User: Here is the target, a bacterial toxin of the type II toxin-antitoxin RelE/ParE family: MTYRVQIQPPAAEDLDAAYRWIAERSPGSAARWLDGASRAIQTLSRFPERCPLAPEHDAFQEVIRQLLYGDYRVLFTVDGSQVRVLHVRHGARRYLTPEYSSLSDA

And here is the starting nanobody: EVQLQASGGGLVQAGGSLRLSCAASRSISDFLYMGWYRQAPGKQRELVASIGLGGGTDYPDSVKGRFAISRDNAENTVYLQMNSLKPEDTAVYYCNTIALGSGDFWGQGTQVTVSS

Structure prediction before any mutation:
């Protein structure tokens, strides 16, 4: 089964921010990073439930999975035949909680 | 496969404006990145503007405040508005994209020449 992978607005903003942070040091590295992230995210079109539950699952009481890409975590949920990419966060950042953040409802 | 067509270059006097267009062969609504680069003779290619999927833009100091990138998803086109042009902006301008799952793609260049 092939899932439709959709990047939600918060995740799109996360990708933009990560790109800019890397680009300040090396524009070439930022482009390579984004290309790799794009390819990794697209792998979620097949067998997305192979990815383990994210720590955020417990805090939000929602089925939230994570895909690891280098030092980043791609947070997503599976909804029918769709994979909704909710956030892309650096692994050193604290986990999201309802007190400080909300997940995308789109 | 994505094909990109850059256009809108030309000869302009210093202080003038040009608008470059980069038309894509398919929908750009899921492009993670679209960027404009330039290369002058004897110099390395450099980024002059980028726009991400979330709408975030980035510019080097040399063009900040003078150049503006935008995207028009209905026309599958990304624009570079270049104002207050200087002779040092003379270069071949290239557009580039990173499409979800497909890799990066480059358009052919368009020549911009700014006369003093």
């Amino acid at each position: 089964m092939t899932y439709r992978v959709q990047i939600q607005p918060p995740a799109a903003e996360d990708l933009d921010a990560a790109y800019r942070w890397i680009a300040e040091r090396s524009p070439g590295s930022a482009a390579r990073w984004l290309d790799g992230a794009s390819r990794a995210i697209q792998t979620l079109s097949r067998f997305p439930e192979r990815c383990p539950l994210a720590p955020e699952h417990d805090a939000f009481q929602e089925v939230i999975r994570q895909l690891l890409y280098g030092d980043y975590r791609v947070l997503f949920t599976v909804d029918g035949s769709q994979v909704r990419v909710l956030h892309v966060r650096h692994g050193a950042r604290r986990y999201l909680t309802p007190e400080y953040s909300s997940l995308s409802d789109a | 496969e994505v094909q990109l067509q850059a256009s809108g270059g030309g000869l302009v006097q210093a202080g003038g404006s040009l608008r470059l267009s980069c038309a894509a062969s398919r929908s750009i609504s899921d492009f993670l990145y679209m960027g404009w680069y330039r290369q002058a003779p004897g110099k390395q290619r450099e980024l002059v503007a980028s726009i991400g999927l979330g709408g975030g833009t980035d510019y080097p100091d040399s063009v900040k405040g003078r150049f503006a990138i935008s995207r028009d998803n209905a026309e599958n086109t990304v624009y570079l508005q270049m104002n207050s042009l200087k002779p040092e902006d003379t270069a071949v301008y290239y557009c580039n994209t990173i499409a979800l799952g497909s890799g990066d793609f480059w358009g052919q260049g368009t020549q911009v020449t700014v006369s003093s």

How does this design sit on the toxin?

Reply: It lies across a mostly helical face. Numbering runs sequentially along each chain, without an antibody scheme. In the nanobody's CDR1, Leu32 rests against target Leu34 and Ser38, and Tyr33 against target Tyr19 and Leu34. In CDR2, Leu53 meets target Ile7 and Ala12, while the stretch from Leu53 to Gly56 makes backbone hydrogen bonds to target Asp16.

In CDR3, Ile98 lies against target Ala31, Leu34 and Asp35, and Leu100 against target Ile7, Ser38 and Ile41. Binder Ala99 and Gly101 make backbone hydrogen bonds to target Ser38.

All the structures here are computed, so every effect on binding is a prediction, not a measurement. Each round is compared with the template, the best design so far.

User: What does the first round, L100R with D104M, do?

Reply: Predicted binding is weaker, and the nanobody sits differently. Binder Arg100 leaves the leucine's largely hydrophobic site for target Asp35, which brings it near the like charge of target Arg39. Binder Asp104 only grazed target Asp35, whereas Met104 lies against target Ala12 and Asp16, with a backbone hydrogen bond to the latter. Lost leucine packing and charge repulsion may outweigh those gains, but the two swaps cannot be separated. The starting design remains the template.

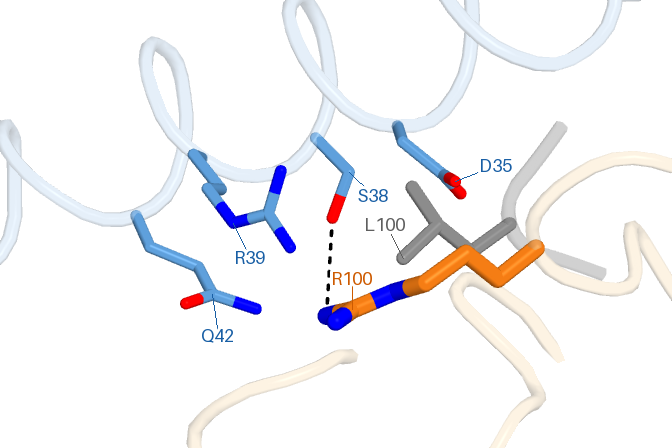
L100R near target Asp35, Ser38 and Arg39, with the old binder laid onto the new pose, the old side chain gray, the new one orange and target residues blue. The close-ups each come from a single predicted structure, whose polar contacts are dashed; the text counts only contacts that most of the models share.

User: How about L32Y in CDR1?

Reply: It is predicted to diminish binding sharply. Binder Leu32 fits against target Leu34 and Ser38, but the tyrosine variant has no reliable pose. A rigid ring may be too bulky this close to the target helix, and the swap is dropped.

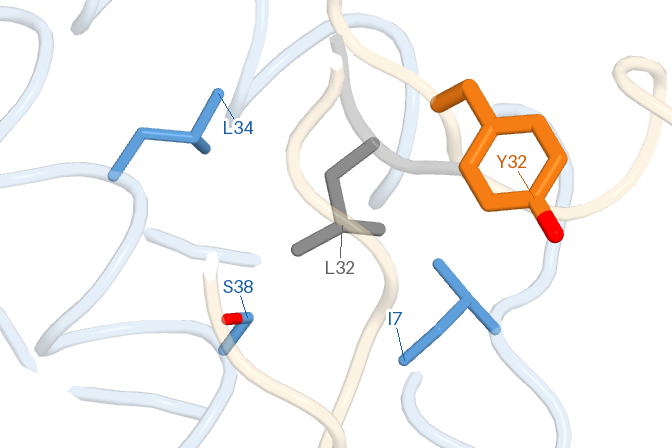
L32Y beside target Ile7, Leu34 and Ser38.

User: And G101Y in CDR3?

Reply: This underperforms badly in silico, with no dependable placement on the toxin. Binder Gly101 hydrogen-bonds to target Ser38 through its backbone. Glycine allows close approach and unusual backbone angles, and tyrosine could take away either.

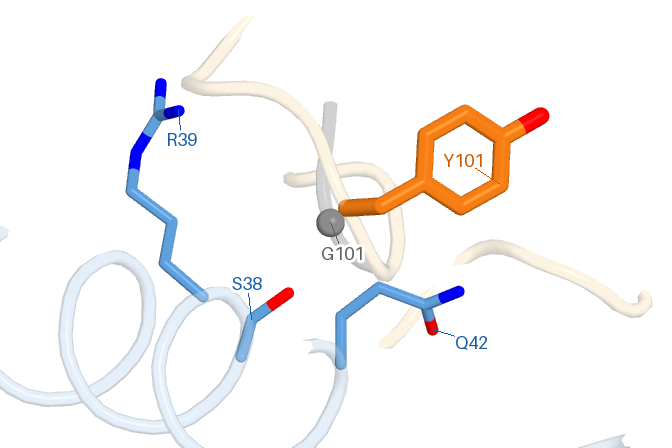
G101Y laid onto the earlier design's pose, near target Ser38, Arg39 and Gln42.

User: What if G101Y comes with S102Y?

Reply: The pair is far inferior by the score. Binder Ser102 has no lasting target contact to lose, and a tyrosine there does not rescue the uncertain pose. Replacing binder Gly101 is already enough to cause a large setback, so this says little about position 102.

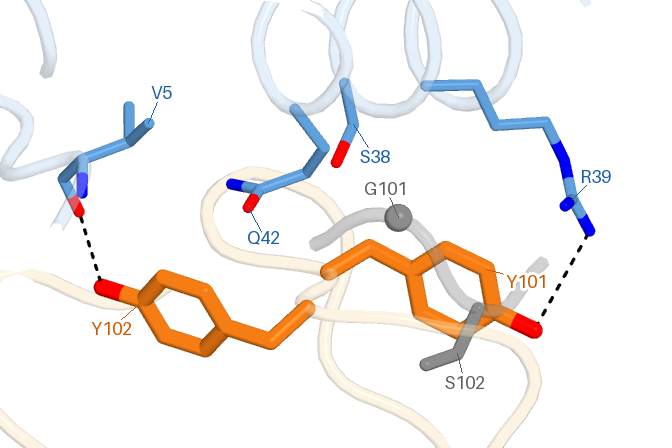
G101Y and S102Y with target Val5, Ser38, Arg39 and Gln42.

User: What comes of M34I with L53S?

Reply: Together they are expected to reduce affinity greatly, and no clear pose emerges. Binder Met34 makes no consistent target contact, while binder Leu53 covers target Ile7 and Ala12. Small, polar serine would probably leave that patch exposed, though M34I could also disturb the nanobody's own packing.

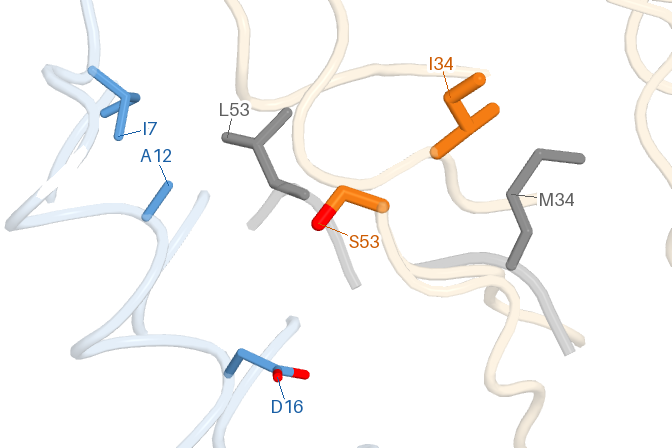
L53S and M34I, shown with target Ile7, Ala12 and Asp16.

User: How does L32F fare?

Reply: Predicted binding is much weaker, and the docking is again uncertain. Phenylalanine lacks tyrosine's hydroxyl yet does poorly too. That suggests the ring itself fits badly where the binder's leucine meets target Leu34 and Ser38.

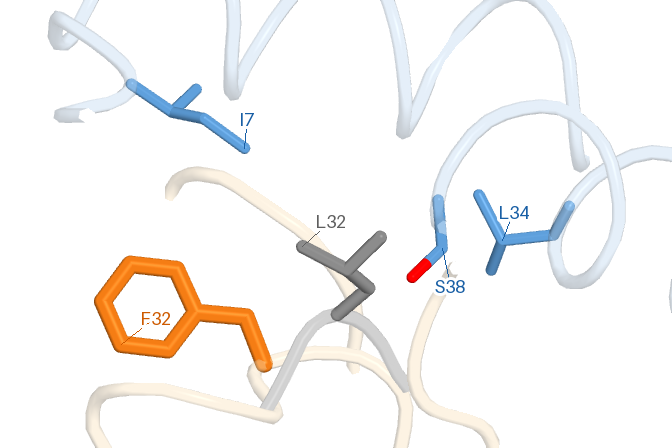
L32F laid onto the earlier design's pose, beside target Ile7, Leu34 and Ser38.

User: And L32V with D104N?

Reply: This pair is predicted to boost binding greatly, and it becomes the template. Binder Val32 keeps the contact with target Leu34 but no longer reaches target Ser38. Binder Asn104 has no stable contact, where the aspartate brushed target Asp35. Elsewhere, binder Ile98 loses its contact with target Leu34, and binder Ala99 its hydrogen bond to target Ser38.

Those losses do not explain the gain. A smaller residue at binder position 32 may ease crowding, consistent with both aromatic swaps, and asparagine may relieve repulsion from target Asp35. Neither swap can take the credit alone.

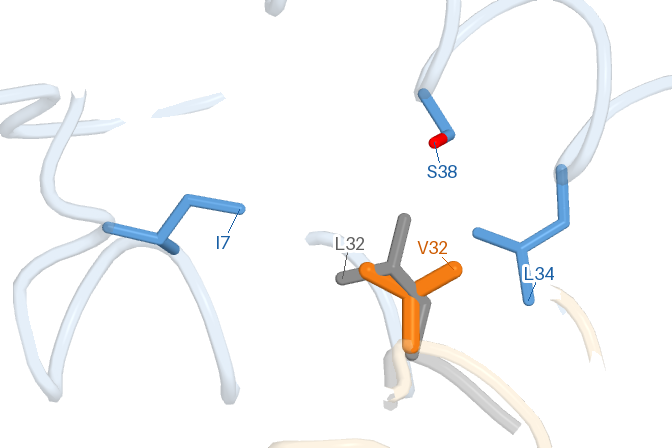
L32V next to target Ile7, Leu34 and Ser38.

User: On that template, what do G55K and I98K do?

Reply: They underperform heavily in silico, leaving no trustworthy pose. In the template, binder Gly55 makes a backbone hydrogen bond to target Asp16, and binder Ile98 lies against target Asp35. Lysines could in principle pair with those acids, but they may instead distort the glycine-rich loop or bury a charge.

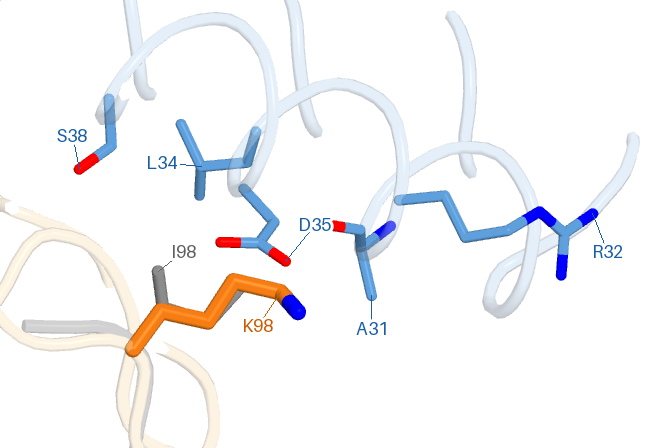
I98K laid onto the earlier design's pose, near target Ala31, Leu34, Asp35 and Ser38.

User: What about G101S?

Reply: The variant is much inferior by the score and cannot be placed with confidence. Even a small side chain seems unwelcome where binder Gly101 bonds to target Ser38. Alongside the tyrosine result, this points to a need for glycine's flexibility or minimal size.

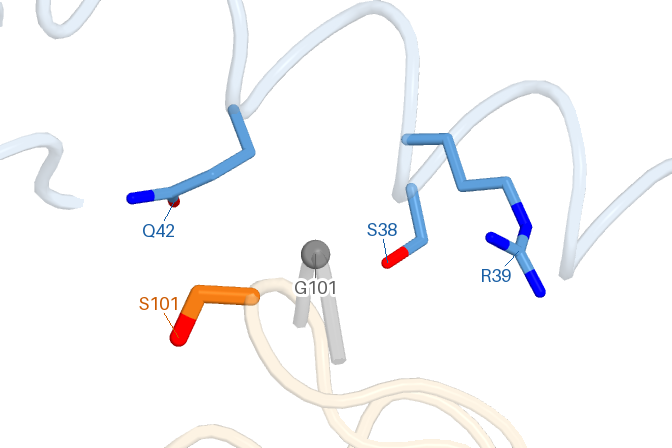
G101S laid onto the earlier design's pose, with target Ser38, Arg39 and Gln42.

User: And G54P in CDR2?

Reply: Expected affinity is greatly reduced, and the pose is unresolved. Binder Gly54 makes a backbone hydrogen bond to target Asp16. Proline has no backbone NH to offer a carboxylate and restricts the backbone's shape, so it probably disrupts the loop around that acid.

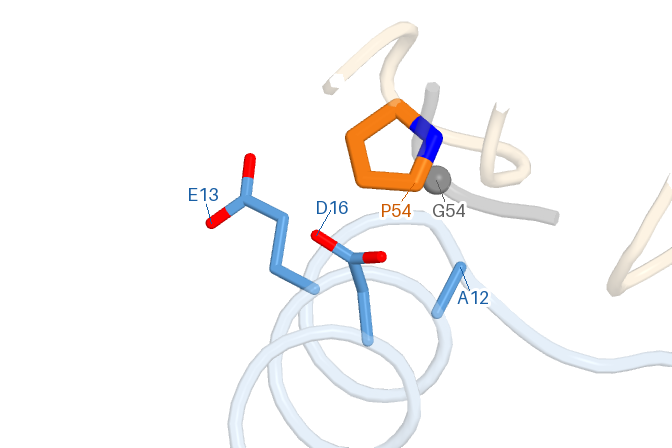
G54P near target Ala12, Glu13 and Asp16.

User: What happens with L53R?

Reply: Predicted binding is far weaker, with no convincing pose. Although target Asp16 is close, binder Leu53 bonds to it through the backbone and spends its side chain on target Ile7 and Ala12. That nonpolar patch likely suits a charged arginine poorly, as it would a polar serine.

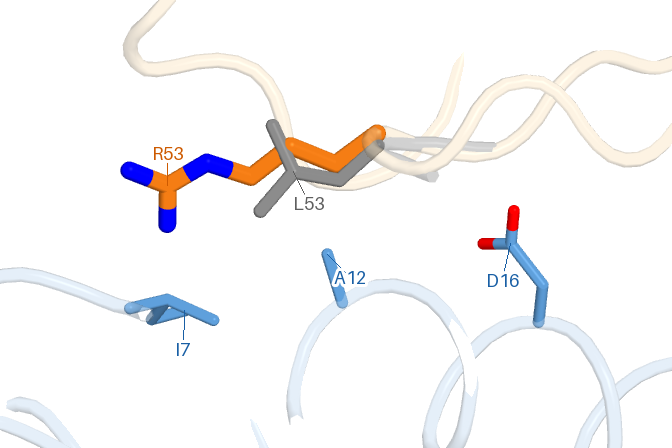
L53R laid onto the earlier design's pose, by target Ile7, Ala12 and Asp16.

User: How do Y33W and I98A do together?

Reply: They are predicted to diminish binding severely, and the model finds no firm arrangement. Tryptophan may crowd the space binder Tyr33 fills against target Tyr19 and Leu34. Alanine would shorten the side chain with which binder Ile98 reaches target Asp35. Either or both could be responsible.

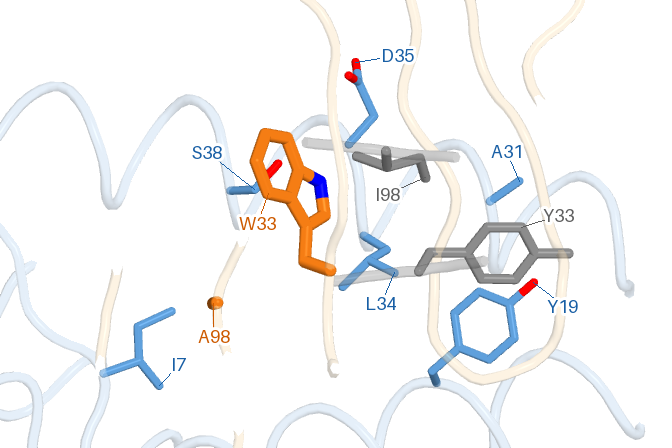
Y33W and I98A with target Tyr19, Ala31, Leu34 and Asp35.

User: And L100T with G103V?

Reply: That combination underperforms by a wide margin in silico and has no reliable pose. Threonine is shorter and more polar than binder Leu100, so it may cover target Ile7 and Ile41 poorly. Binder Gly103 only skims target Asp35 and Arg39, but a branched valine could crowd them or reshape CDR3.

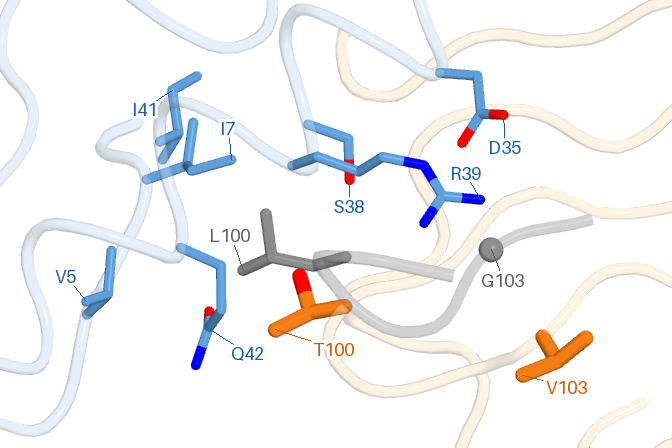
L100T and G103V laid onto the earlier design's pose, near target Ile7, Asp35, Ser38, Arg39 and Ile41.

User: What does L53S do alongside D58G?

Reply: The result is far inferior by the score, with the placement in doubt. Binder Asp58 has only glancing contact with target Tyr19 and Ala23, whereas binder Leu53 sits against target Ile7 and Ala12. Every variant lacking that leucine has done badly, making it the likelier cause, though D58G may contribute.

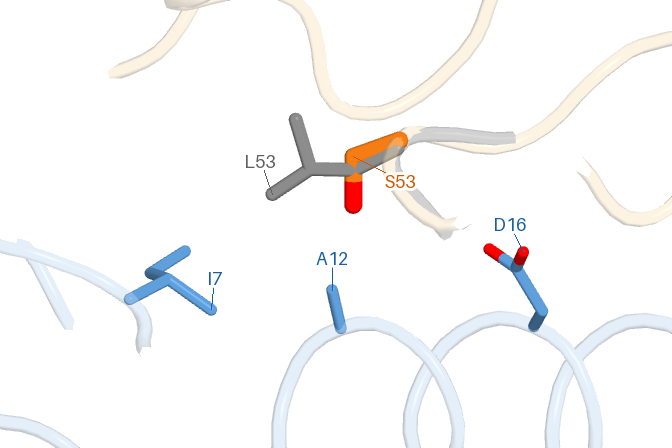
L53S laid onto the earlier design's pose, beside target Ile7, Ala12 and Asp16.

User: How about Y33F?

Reply: This swap is expected to enhance affinity, and it is carried into the template. Binder Phe33 lies against target Tyr19 and Leu34 just as the tyrosine did, so the contacts alone do not account for the gain. Perhaps the hydroxyl costs something to bury, and a plain ring of similar size suits this hydrophobic spot better.

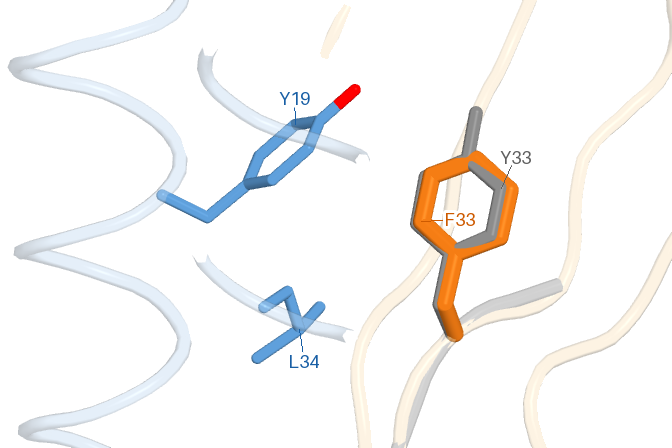
Y33F with target Tyr19 and Leu34.

User: What about G54E with D58S?

Reply: Predicted binding is much weaker, and no secure pose appears. Glutamate would put a negative charge beside target Asp16, to which binder Gly54 bonds, and like proline it reduces the loop's freedom. Binder Asp58 only brushes target Arg20 and Ala23 in this template, so G54E is the more plausible cause, though it is not isolated.

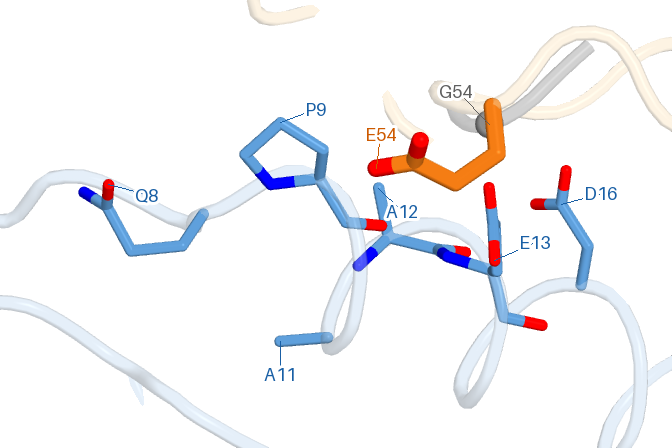
G54E laid onto the earlier design's pose, near target Ala12, Glu13 and Asp16.

User: And D58M?

Reply: It outperforms the template in silico and is kept. Where the aspartate scarcely reached target Arg20 and Ala23, binder Met58 settles against both. Its longer, flexible side chain can plausibly cover the alanine and the arginine's hydrocarbon stem, which glycine and serine would be too short to do.

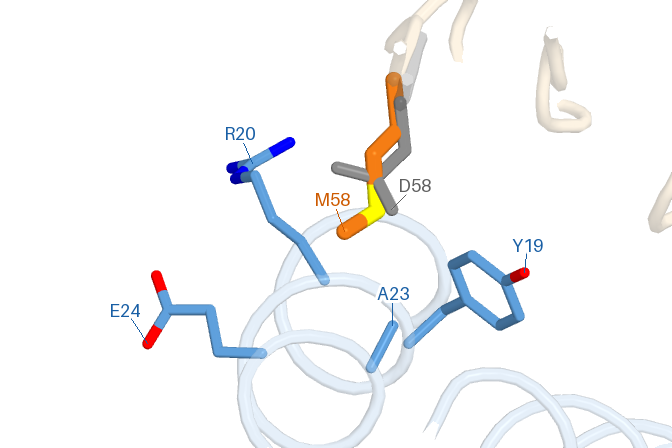
D58M among target Tyr19, Arg20, Ala23 and Glu24.

User: Which design is best overall?

Reply: The one carrying L32V, Y33F, D58M and D104N. Its predicted binding is far stronger than the starting design's, and its interface is modeled with confidence, with the hydrogen bond from binder Ala99 to target Ser38 present again.

Its sequence is: EVQLQASGGGLVQAGGSLRLSCAASRSISDFVFMGWYRQAPGKQRELVASIGLGGGTMYPDSVKGRFAISRDNAENTVYLQMNSLKPEDTAVYYCNTIALGSGNFWGQGTQVTVSS

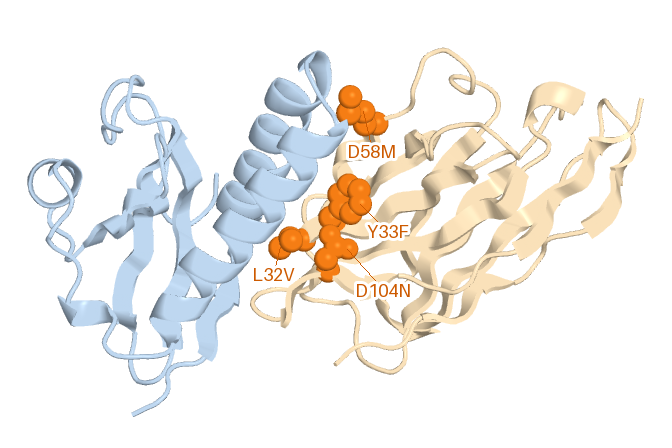
The whole final complex, with the target pale blue, the binder pale orange and side chains that differ from the start as orange spheres.

User: So what does this target want from a binder?

Reply: The predictions favor well-fitted hydrophobic side chains around backbone hydrogen bonds. Target Asp16 is held by the binder's backbone from Leu53 to Gly56, and target Ser38 by that of Ala99 and Gly101. Glycine is favored at binder positions 54 and 101, and possibly 55, which changed only in a pair.

For packing, they favor binder Leu53 on target Ile7 and Ala12, and binder Leu100 on target Ile7, Ser38 and Ile41. Target Leu34 suits a compact aliphatic residue at binder position 32 and, together with target Tyr19, a phenylalanine at 33. Target Arg20 and Ala23 suit methionine at binder position 58. Keeping binder Ile98 against target Asp35 and using neutral Asn104 also look favorable, though that evidence, like that for Val32 and Leu100, comes from paired swaps.

The predictions argue against aromatic rings at binder position 32, polar or charged replacements for the two leucines, and side chains added to the hydrogen-bonding glycines. A nearby target acid is not reason enough to add a positive charge, since every variant gaining lysine or arginine has weaker predicted binding.